The target is an XRE family transcriptional regulator from Eubacteriaceae, possibly a single domain of it.

Target sequence: MRKTLIKRMIDEDITNSDLAKTIGVTERTVKNKISGELDFKLSEVLKIRNKHFPKEKIEALFEDFPDKQSDKFNTAHTCS

Starting nanobody, numbered sequentially along the chain: EVQLVESGGGLVQAGGSLRLSCVASGITSGFDFAAWYRQPPGNERDWVATIYDDETIPADSVKGRFTVSRDNAKNTLYLQMNSLEPEDTATYYCWDQSNRIWGQGTLVTVSS

The predicted pose of the binder on its target:
């Protein structure tokens, strides 16, 4: 579960629909990516940060990866 | 038109419990992304807790004391409040973030 992203969505009044439009997927797919059942692609992470959370750093916004913290700059290659 | 109506507020002694309900009227698919907020007298509205899908995230100030749940068959969001303190006195609001709709609020008063 991507709790940091959810918290920022709460703070900035962003919905699953907003993210779905931003990355070109369904709301159900957004929910599955936020739950951790699916991964975000690097391109999706960039689009979300740049459009909705431009003051946030990607690594802070998506820090809830299930992978180990030893490789913060490879978050897009993290397995579920 | 979707409307949210909170209920269950009232006067309760410190250490007591209350359960708030928020019923959605109109067409909705349930509370898949929703929250409780509260506004203490003379203060700004504060976030209390959020439910996202089947996961809940409480604010630090209520963690372990307040629990959010829902019953999609009844279009109802709940806030179970335990170990209430006078600082919990506020008007509590239901927020449906998916539809961007606020409820009208229910007053909770916790006496010392």
């Amino acid at each position: 579960m991507r709790k940091t992203l959810i918290k920022r969505m709460i703070d900035e009044d962003i919905t699953n629909s907003d993210l779905a439009k931003t990355i070109g997927v369904t709301e159900r797919t957004v929910k599955n990516k936020i739950s951790g059942e699916l991964d975000f692609k690097l391109s999706e992470v960039l689009k979300i940060r740049n459009k909705h959370f431009p003051k946030e750093k990607i690594e802070a916004l998506f820090e809830d990866f299930p992978d180990k913290q030893s490789d913060k700059f490879n978050t897009a290659h993290t397995c579920s | 038109e979707v409307q949210l109506v909170e209920s269950g507020g009232g006067l309760v002694q410190a250490g007591g419990s209350l359960r708030l309900s928020c019923v959605a009227s109109g067409i909705t698919s349930g509370f898949d992304f929703a929250a409780w907020y509260r506004q203490p007298p003379g203060n700004e509205r504060d976030w209390v807790a959020t439910i996202y899908d089947d996961e809940t995230i409480p604010a630090d100030s209520v963690k372990g004391r307040f629990t959010v749940s829902r019953d999609n068959a009844k279009n109802t969001l709940y806030l179970q409040m335990n170990s209430l303190e006078p600082e919990d006195t506020a008007t509590y609001y239901c927020w449906d973030q998916s539809n961007r709709i606020w409820g009208q609020g229910t007053l909770v008063t916790v006496s010392s």

All structures and outcomes here are computed predictions rather than measurements, and real binding may differ.

What happens with two replacements in the binder, G to P at position 30 in CDR1 and E to Y at position 55 in CDR2? G30 has no steady contact with the target, while E55 rests against the target's M1. The calculation favors this candidate, which becomes the running best. P30 also makes no steady contact, but Y55 reaches both M1 and K3 of the target. The ring may offer a broader packing surface, and proline may stiffen CDR1, though neither can be credited alone.

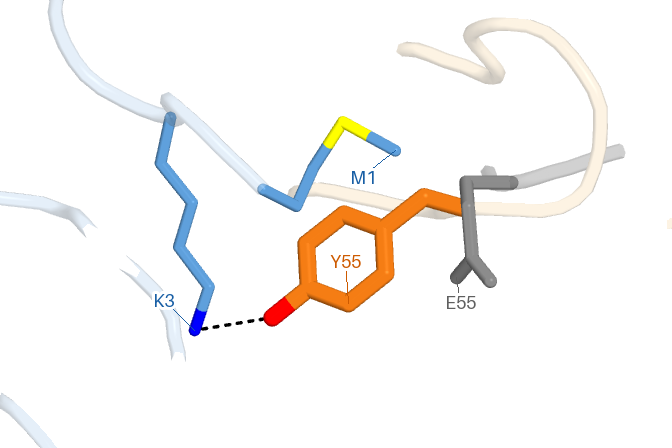
E to Y at position 55 beside the target's M1 and K3, with the old side chain gray, the new one orange and target residues blue. Here and below, any dashes link polar atoms that lie close in one sampled model; the text counts only contacts that most of the models share.

How does R to N at position 100 in CDR3 fare? The arginine forms salt bridges with the target's D13 and D18, and also lies against D13 and hydrogen-bonds to its backbone. The replacement is expected to hurt greatly, and no reliable binding arrangement emerges. Short, neutral asparagine probably lacks the reach and charge that this acidic patch calls for.

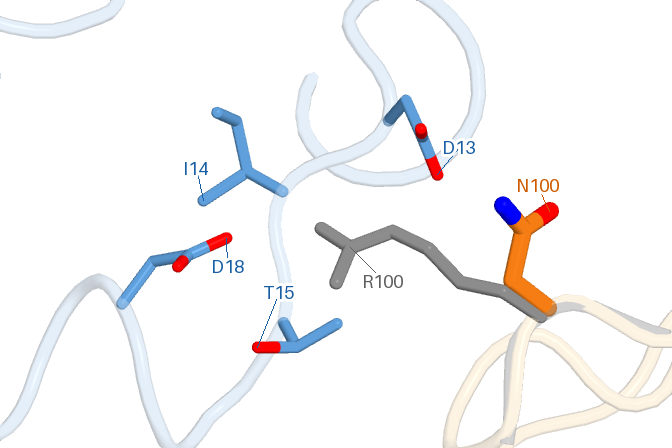
R to N at position 100, overlaid on the earlier pose, with the target's D13, I14, T15 and D18.

What about Y to G at position 52 together with I to M at position 57, both in CDR2? Y52 contacts the target's M1, I6, N16 and I34 and hydrogen-bonds to N16, while I57 sits against the target's K3 and I6. This candidate is strongly disfavored, and the model cannot place it with confidence. Losing the well-connected ring is a plausible cause, but methionine may share the blame.

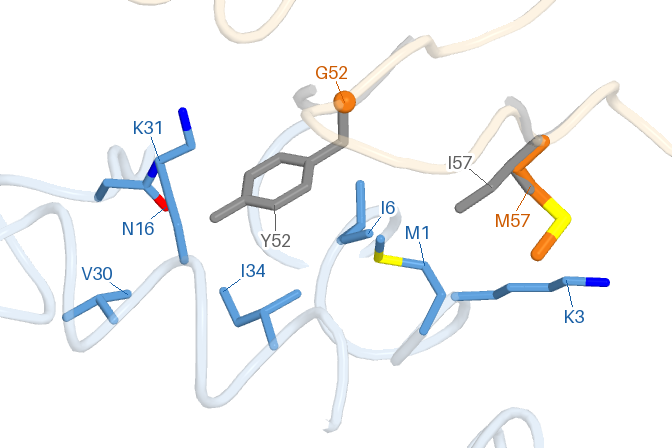
Y to G at position 52 and I to M at position 57, overlaid on the earlier pose, near the target's K3, I6, N16 and I34.

What does F to Y at position 33 in CDR1 do? The phenylalanine nestles against the target's I6, M9 and I10. The calculation weighs heavily against the replacement and finds no convincing pose. Tyrosine adds only a hydroxyl, but a polar group is probably hard to accommodate among these hydrophobic side chains.

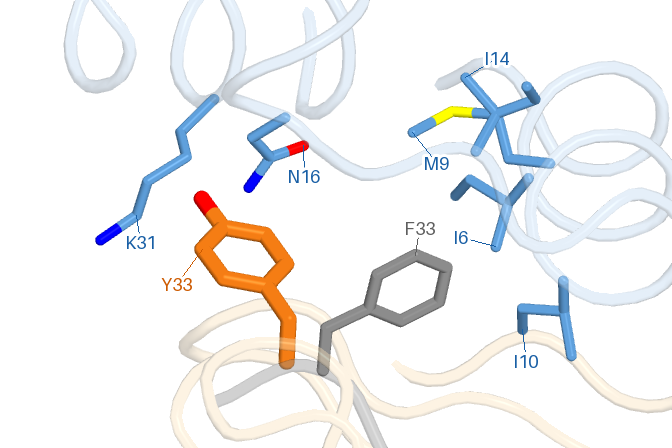
F to Y at position 33, with the target's I6, M9 and I10.

Suppose the replacement is Y to R at position 55, where the ring touches the target's M1 and K3? This is expected to hurt. Arginine retains only M1, the binder shifts, and its framework residue Y37 loses contact with the target's I10. A positive charge may be unwelcome so near the target's K3.

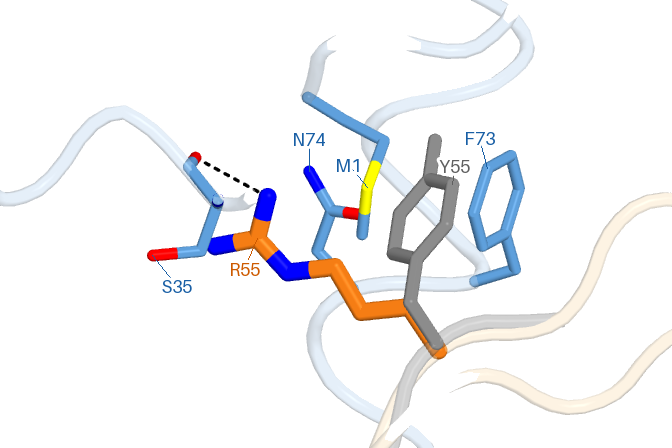
Y to R at position 55, with the old binder overlaid on the new pose, near the target's M1, S35, F73 and N74.

How about Y to F at position 52, removing the hydroxyl from the ring that contacts the target's M1, I6, N16 and I34? The candidate is disfavored. F52 still touches I6, N16 and I34 and trades M1 for the target's K31, while the binder's R100 picks up the target's T15. The hydrogen bond to N16 is gone, however, and the new packing apparently does not make up for it.

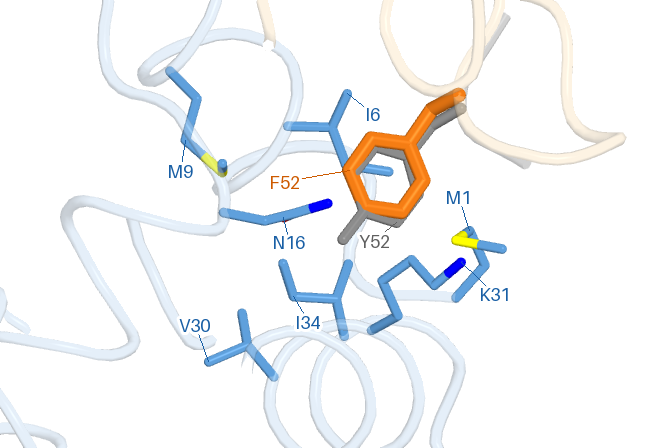
Y to F at position 52, with the target's I6, N16, K31 and I34.

What follows from D to R at position 53 in CDR2, where aspartate lies against the target's K31? The replacement is expected to hurt badly, leaving the binder's placement uncertain. A long, positive side chain now stands in for a short, negative one beside a lysine, so repulsion and crowding are both possible.

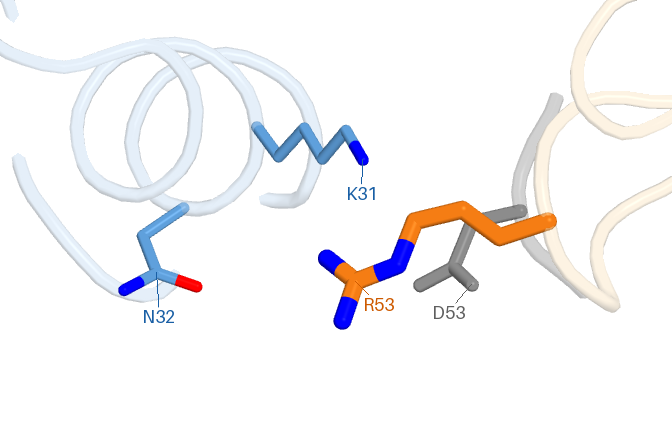
D to R at position 53, with the target's K31 and N32.

What if Y to W at position 55 is paired with I to V at position 57? Y55 touches the target's M1 and K3, and I57 its K3 and I6. The calculation disfavors the pair. W55 keeps both contacts and adds I6, and the binder's R100 gains the target's T15, but V57 leaves K3 and I6 and only grazes the target's K7. The larger ring may fail to compensate for the shorter valine, though their effects cannot be separated.

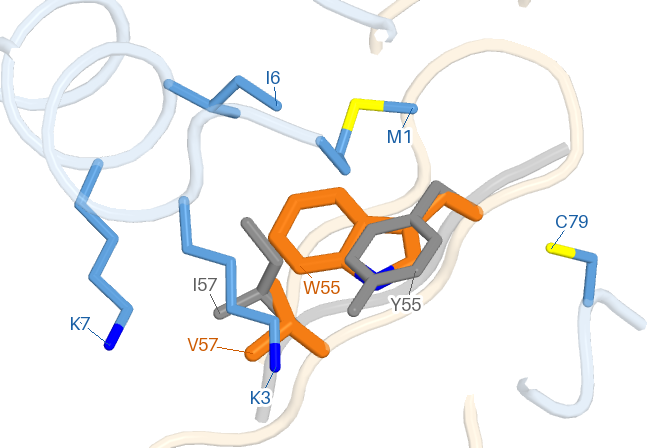
Y to W at position 55 and I to V at position 57, with the target's M1, K3, I6 and K7.

What comes of D to G at position 54, a CDR2 residue with no steady target contact? This is expected to help, and G54 joins P30 and Y55 in the running best. Glycine makes no steady contact either, so contacts do not explain the gain. Its backbone freedom may ease the turn of the loop.

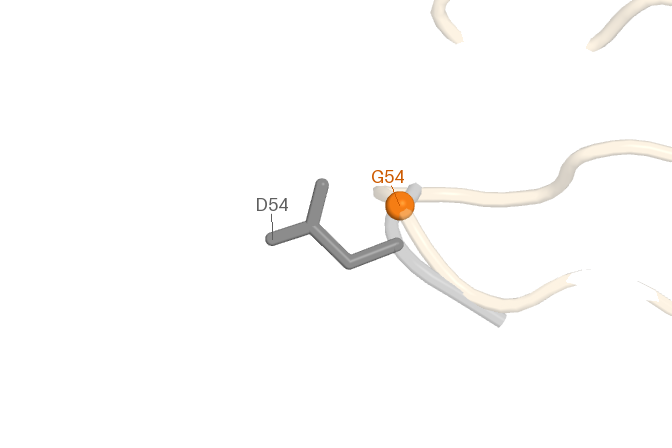
D to G at position 54, with no target residue near enough to be drawn.

With G54 in place, how does Y to F at position 52 fare? Here the tyrosine touches the target's I6, N16 and I34 and still hydrogen-bonds to N16. The candidate is strongly disfavored. F52 keeps that packing and adds the target's M1 and K31, but again loses the hydrogen bond. Two losses in different backgrounds suggest that the hydroxyl matters more than extra packing.

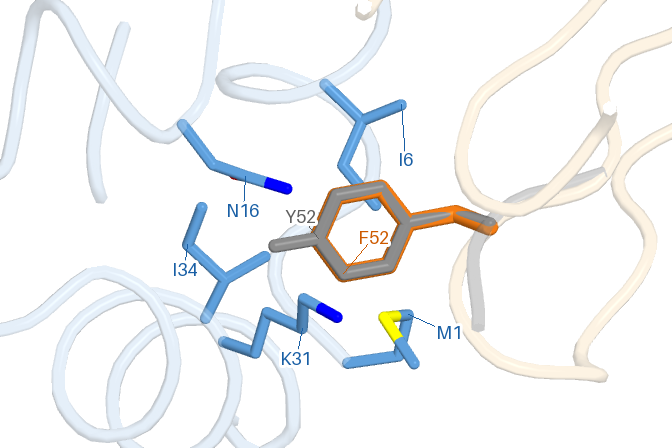
Y to F at position 52, with the old binder overlaid on the new pose, among the target's M1, I6, N16, K31 and I34.

What about two CDR3 replacements, S to Y at position 98 and R to Y at position 100? S98 just brushes the target's T15, while R100 pairs with the target's D13 and D18. They are expected to hurt severely, and no dependable pose is found. As with asparagine earlier, the lost positive charge is a likely cause, although bulk at position 98 could contribute.

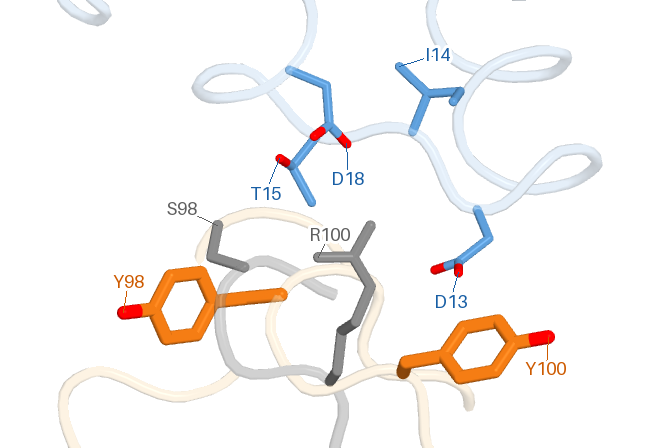
S to Y at position 98 and R to Y at position 100, with the target's D13, T15 and D18.

How does the calculation treat D to S at position 32 in CDR1, where aspartate forms a salt bridge with the target's K31? It disfavors the candidate by a wide margin. Serine makes no steady target contact, which suggests that the charge pair is an important anchor.

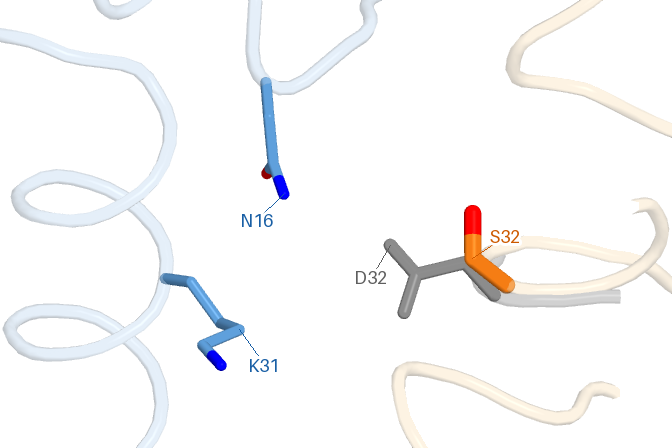
D to S at position 32, with the target's N16 and K31.

What does D to E at position 53 do, lengthening the acid that rests against the target's K31? It is expected to hurt. Glutamate keeps that contact and even forms a salt bridge with K31, so the contacts leave the loss unexplained. Since arginine also loses here, the loop may simply suit a short side chain.

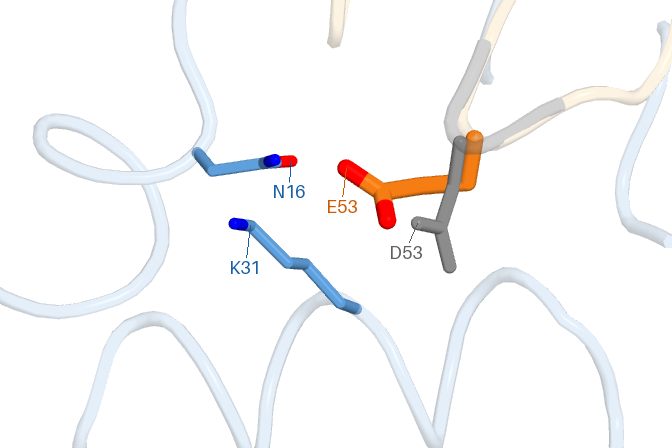
D to E at position 53, with the target's N16 and K31.

And I to E at position 57, where isoleucine lies against the target's K3 and I6? The calculation strongly disfavors it. E57 loses I6 and scarcely meets K3. Although the lysine offers an opposite charge, this spot seems to need a nonpolar surface against I6.

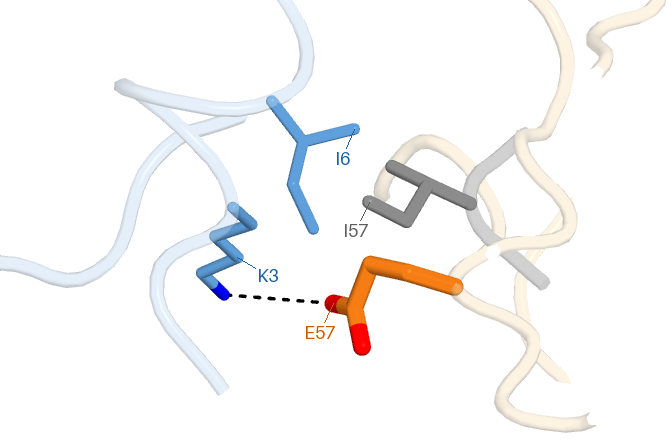
I to E at position 57, with the target's K3 and I6.

What happens with W to Y at position 95 in CDR3, where tryptophan only skims the target's D13? The candidate is favored, and the running best takes on Y95. Tyrosine hydrogen-bonds to D13, and elsewhere the binder's D53 gains a salt bridge with the target's K31. The hydroxyl probably turns a marginal contact into a well-directed polar one.

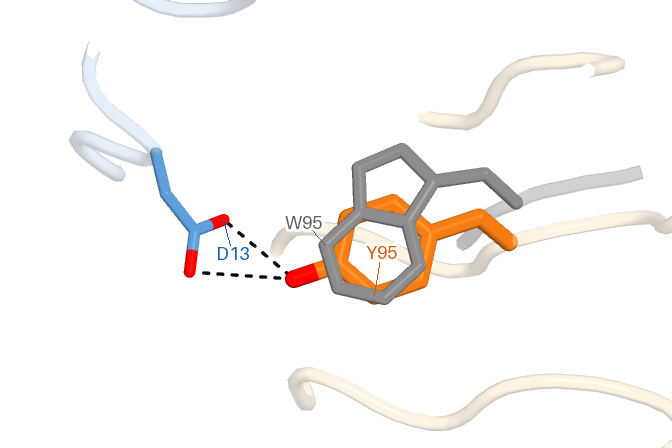
W to Y at position 95, with the target's D13.

How about I to Y at position 57, putting a ring where isoleucine meets the target's K3 and I6? The calculation is essentially indifferent, so I57 stays. Y57 gives up K3 but keeps I6, while the binder's Y95 now also leans on the target's D13. Holding on to I6 may be why tyrosine is tolerated where glutamate is not.

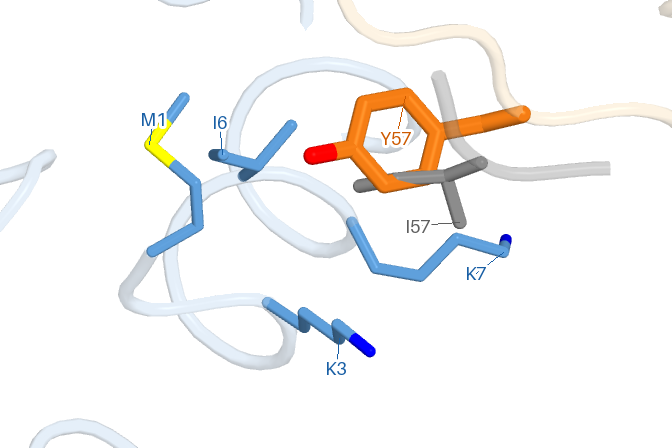
I to Y at position 57, with the target's M1, K3, I6 and K7.

In this background, what does F to Y at position 33 do, where phenylalanine still contacts the target's I6, M9 and I10? It is again expected to hurt greatly. Y33 hydrogen-bonds to the backbone of the target's I14 but keeps only M9 of its former partners. The binder's Q97 loses its hydrogen bonds to the backbone of M9 and I14, bonding to the target's D13 instead. The hydroxyl appears to find a partner at the expense of both the hydrophobic fit and its neighbor's bonds.

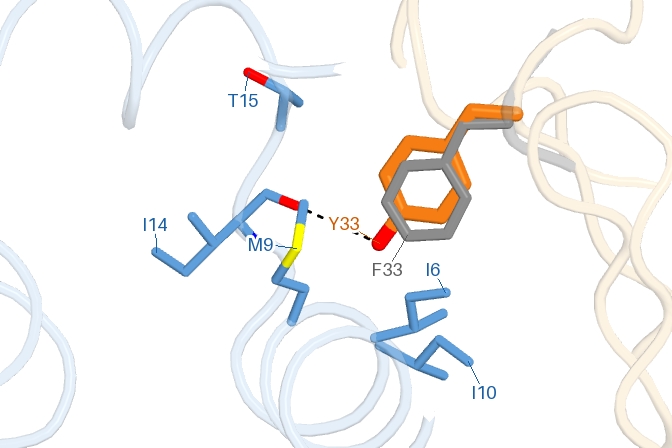
F to Y at position 33, with the target's I6, M9, I10 and I14.

The best design overall carries P30, G54, Y55 and Y95. The calculation favors it greatly over the start, although its predicted interface is only moderately confident.

Final sequence: EVQLVESGGGLVQAGGSLRLSCVASGITSPFDFAAWYRQPPGNERDWVATIYDGYTIPADSVKGRFTVSRDNAKNTLYLQMNSLEPEDTATYYCYDQSNRIWGQGTLVTVSS

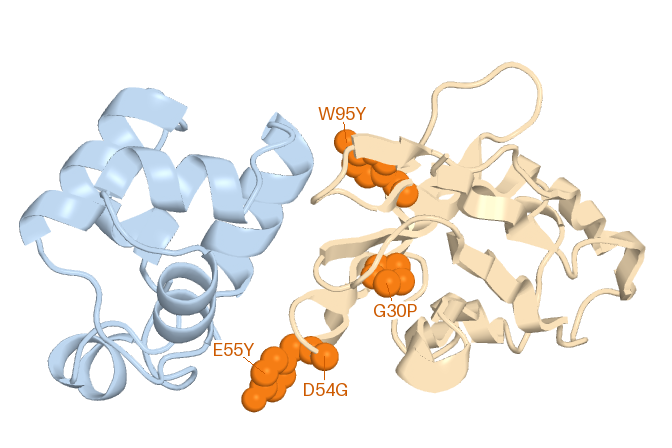
The whole final complex, with the target pale blue, the binder pale orange and the side chains that differ from the start as orange spheres.

The predictions favor a binder that covers the target's helical I6, M9 and I10 with nonpolar surface: phenylalanine at position 33, and isoleucine or tyrosine at 57 against I6. The binder's W47 and T50 also contact I10, though neither is varied here. Position 52 calls for tyrosine, whose ring packs while its hydroxyl bonds to the target's N16.

Around this core, the predictions favor aspartates at binder positions 32 and 53 facing the target's K31, and arginine at 100 facing its D13 and D18. Y95 adds a hydrogen bond to D13, and the unvaried Q97 holds the target's backbone at M9 and I14. Glycine is preferred at 54 despite making no steady contact, while Y55, beside the target's M1, and P30 are favored as a pair.

The calculations argue against adding a hydroxyl at binder position 33 or removing it at 52, against giving up the charges at 32 and 100, and against longer side chains at 53, arginine at 55 or glutamate at 57.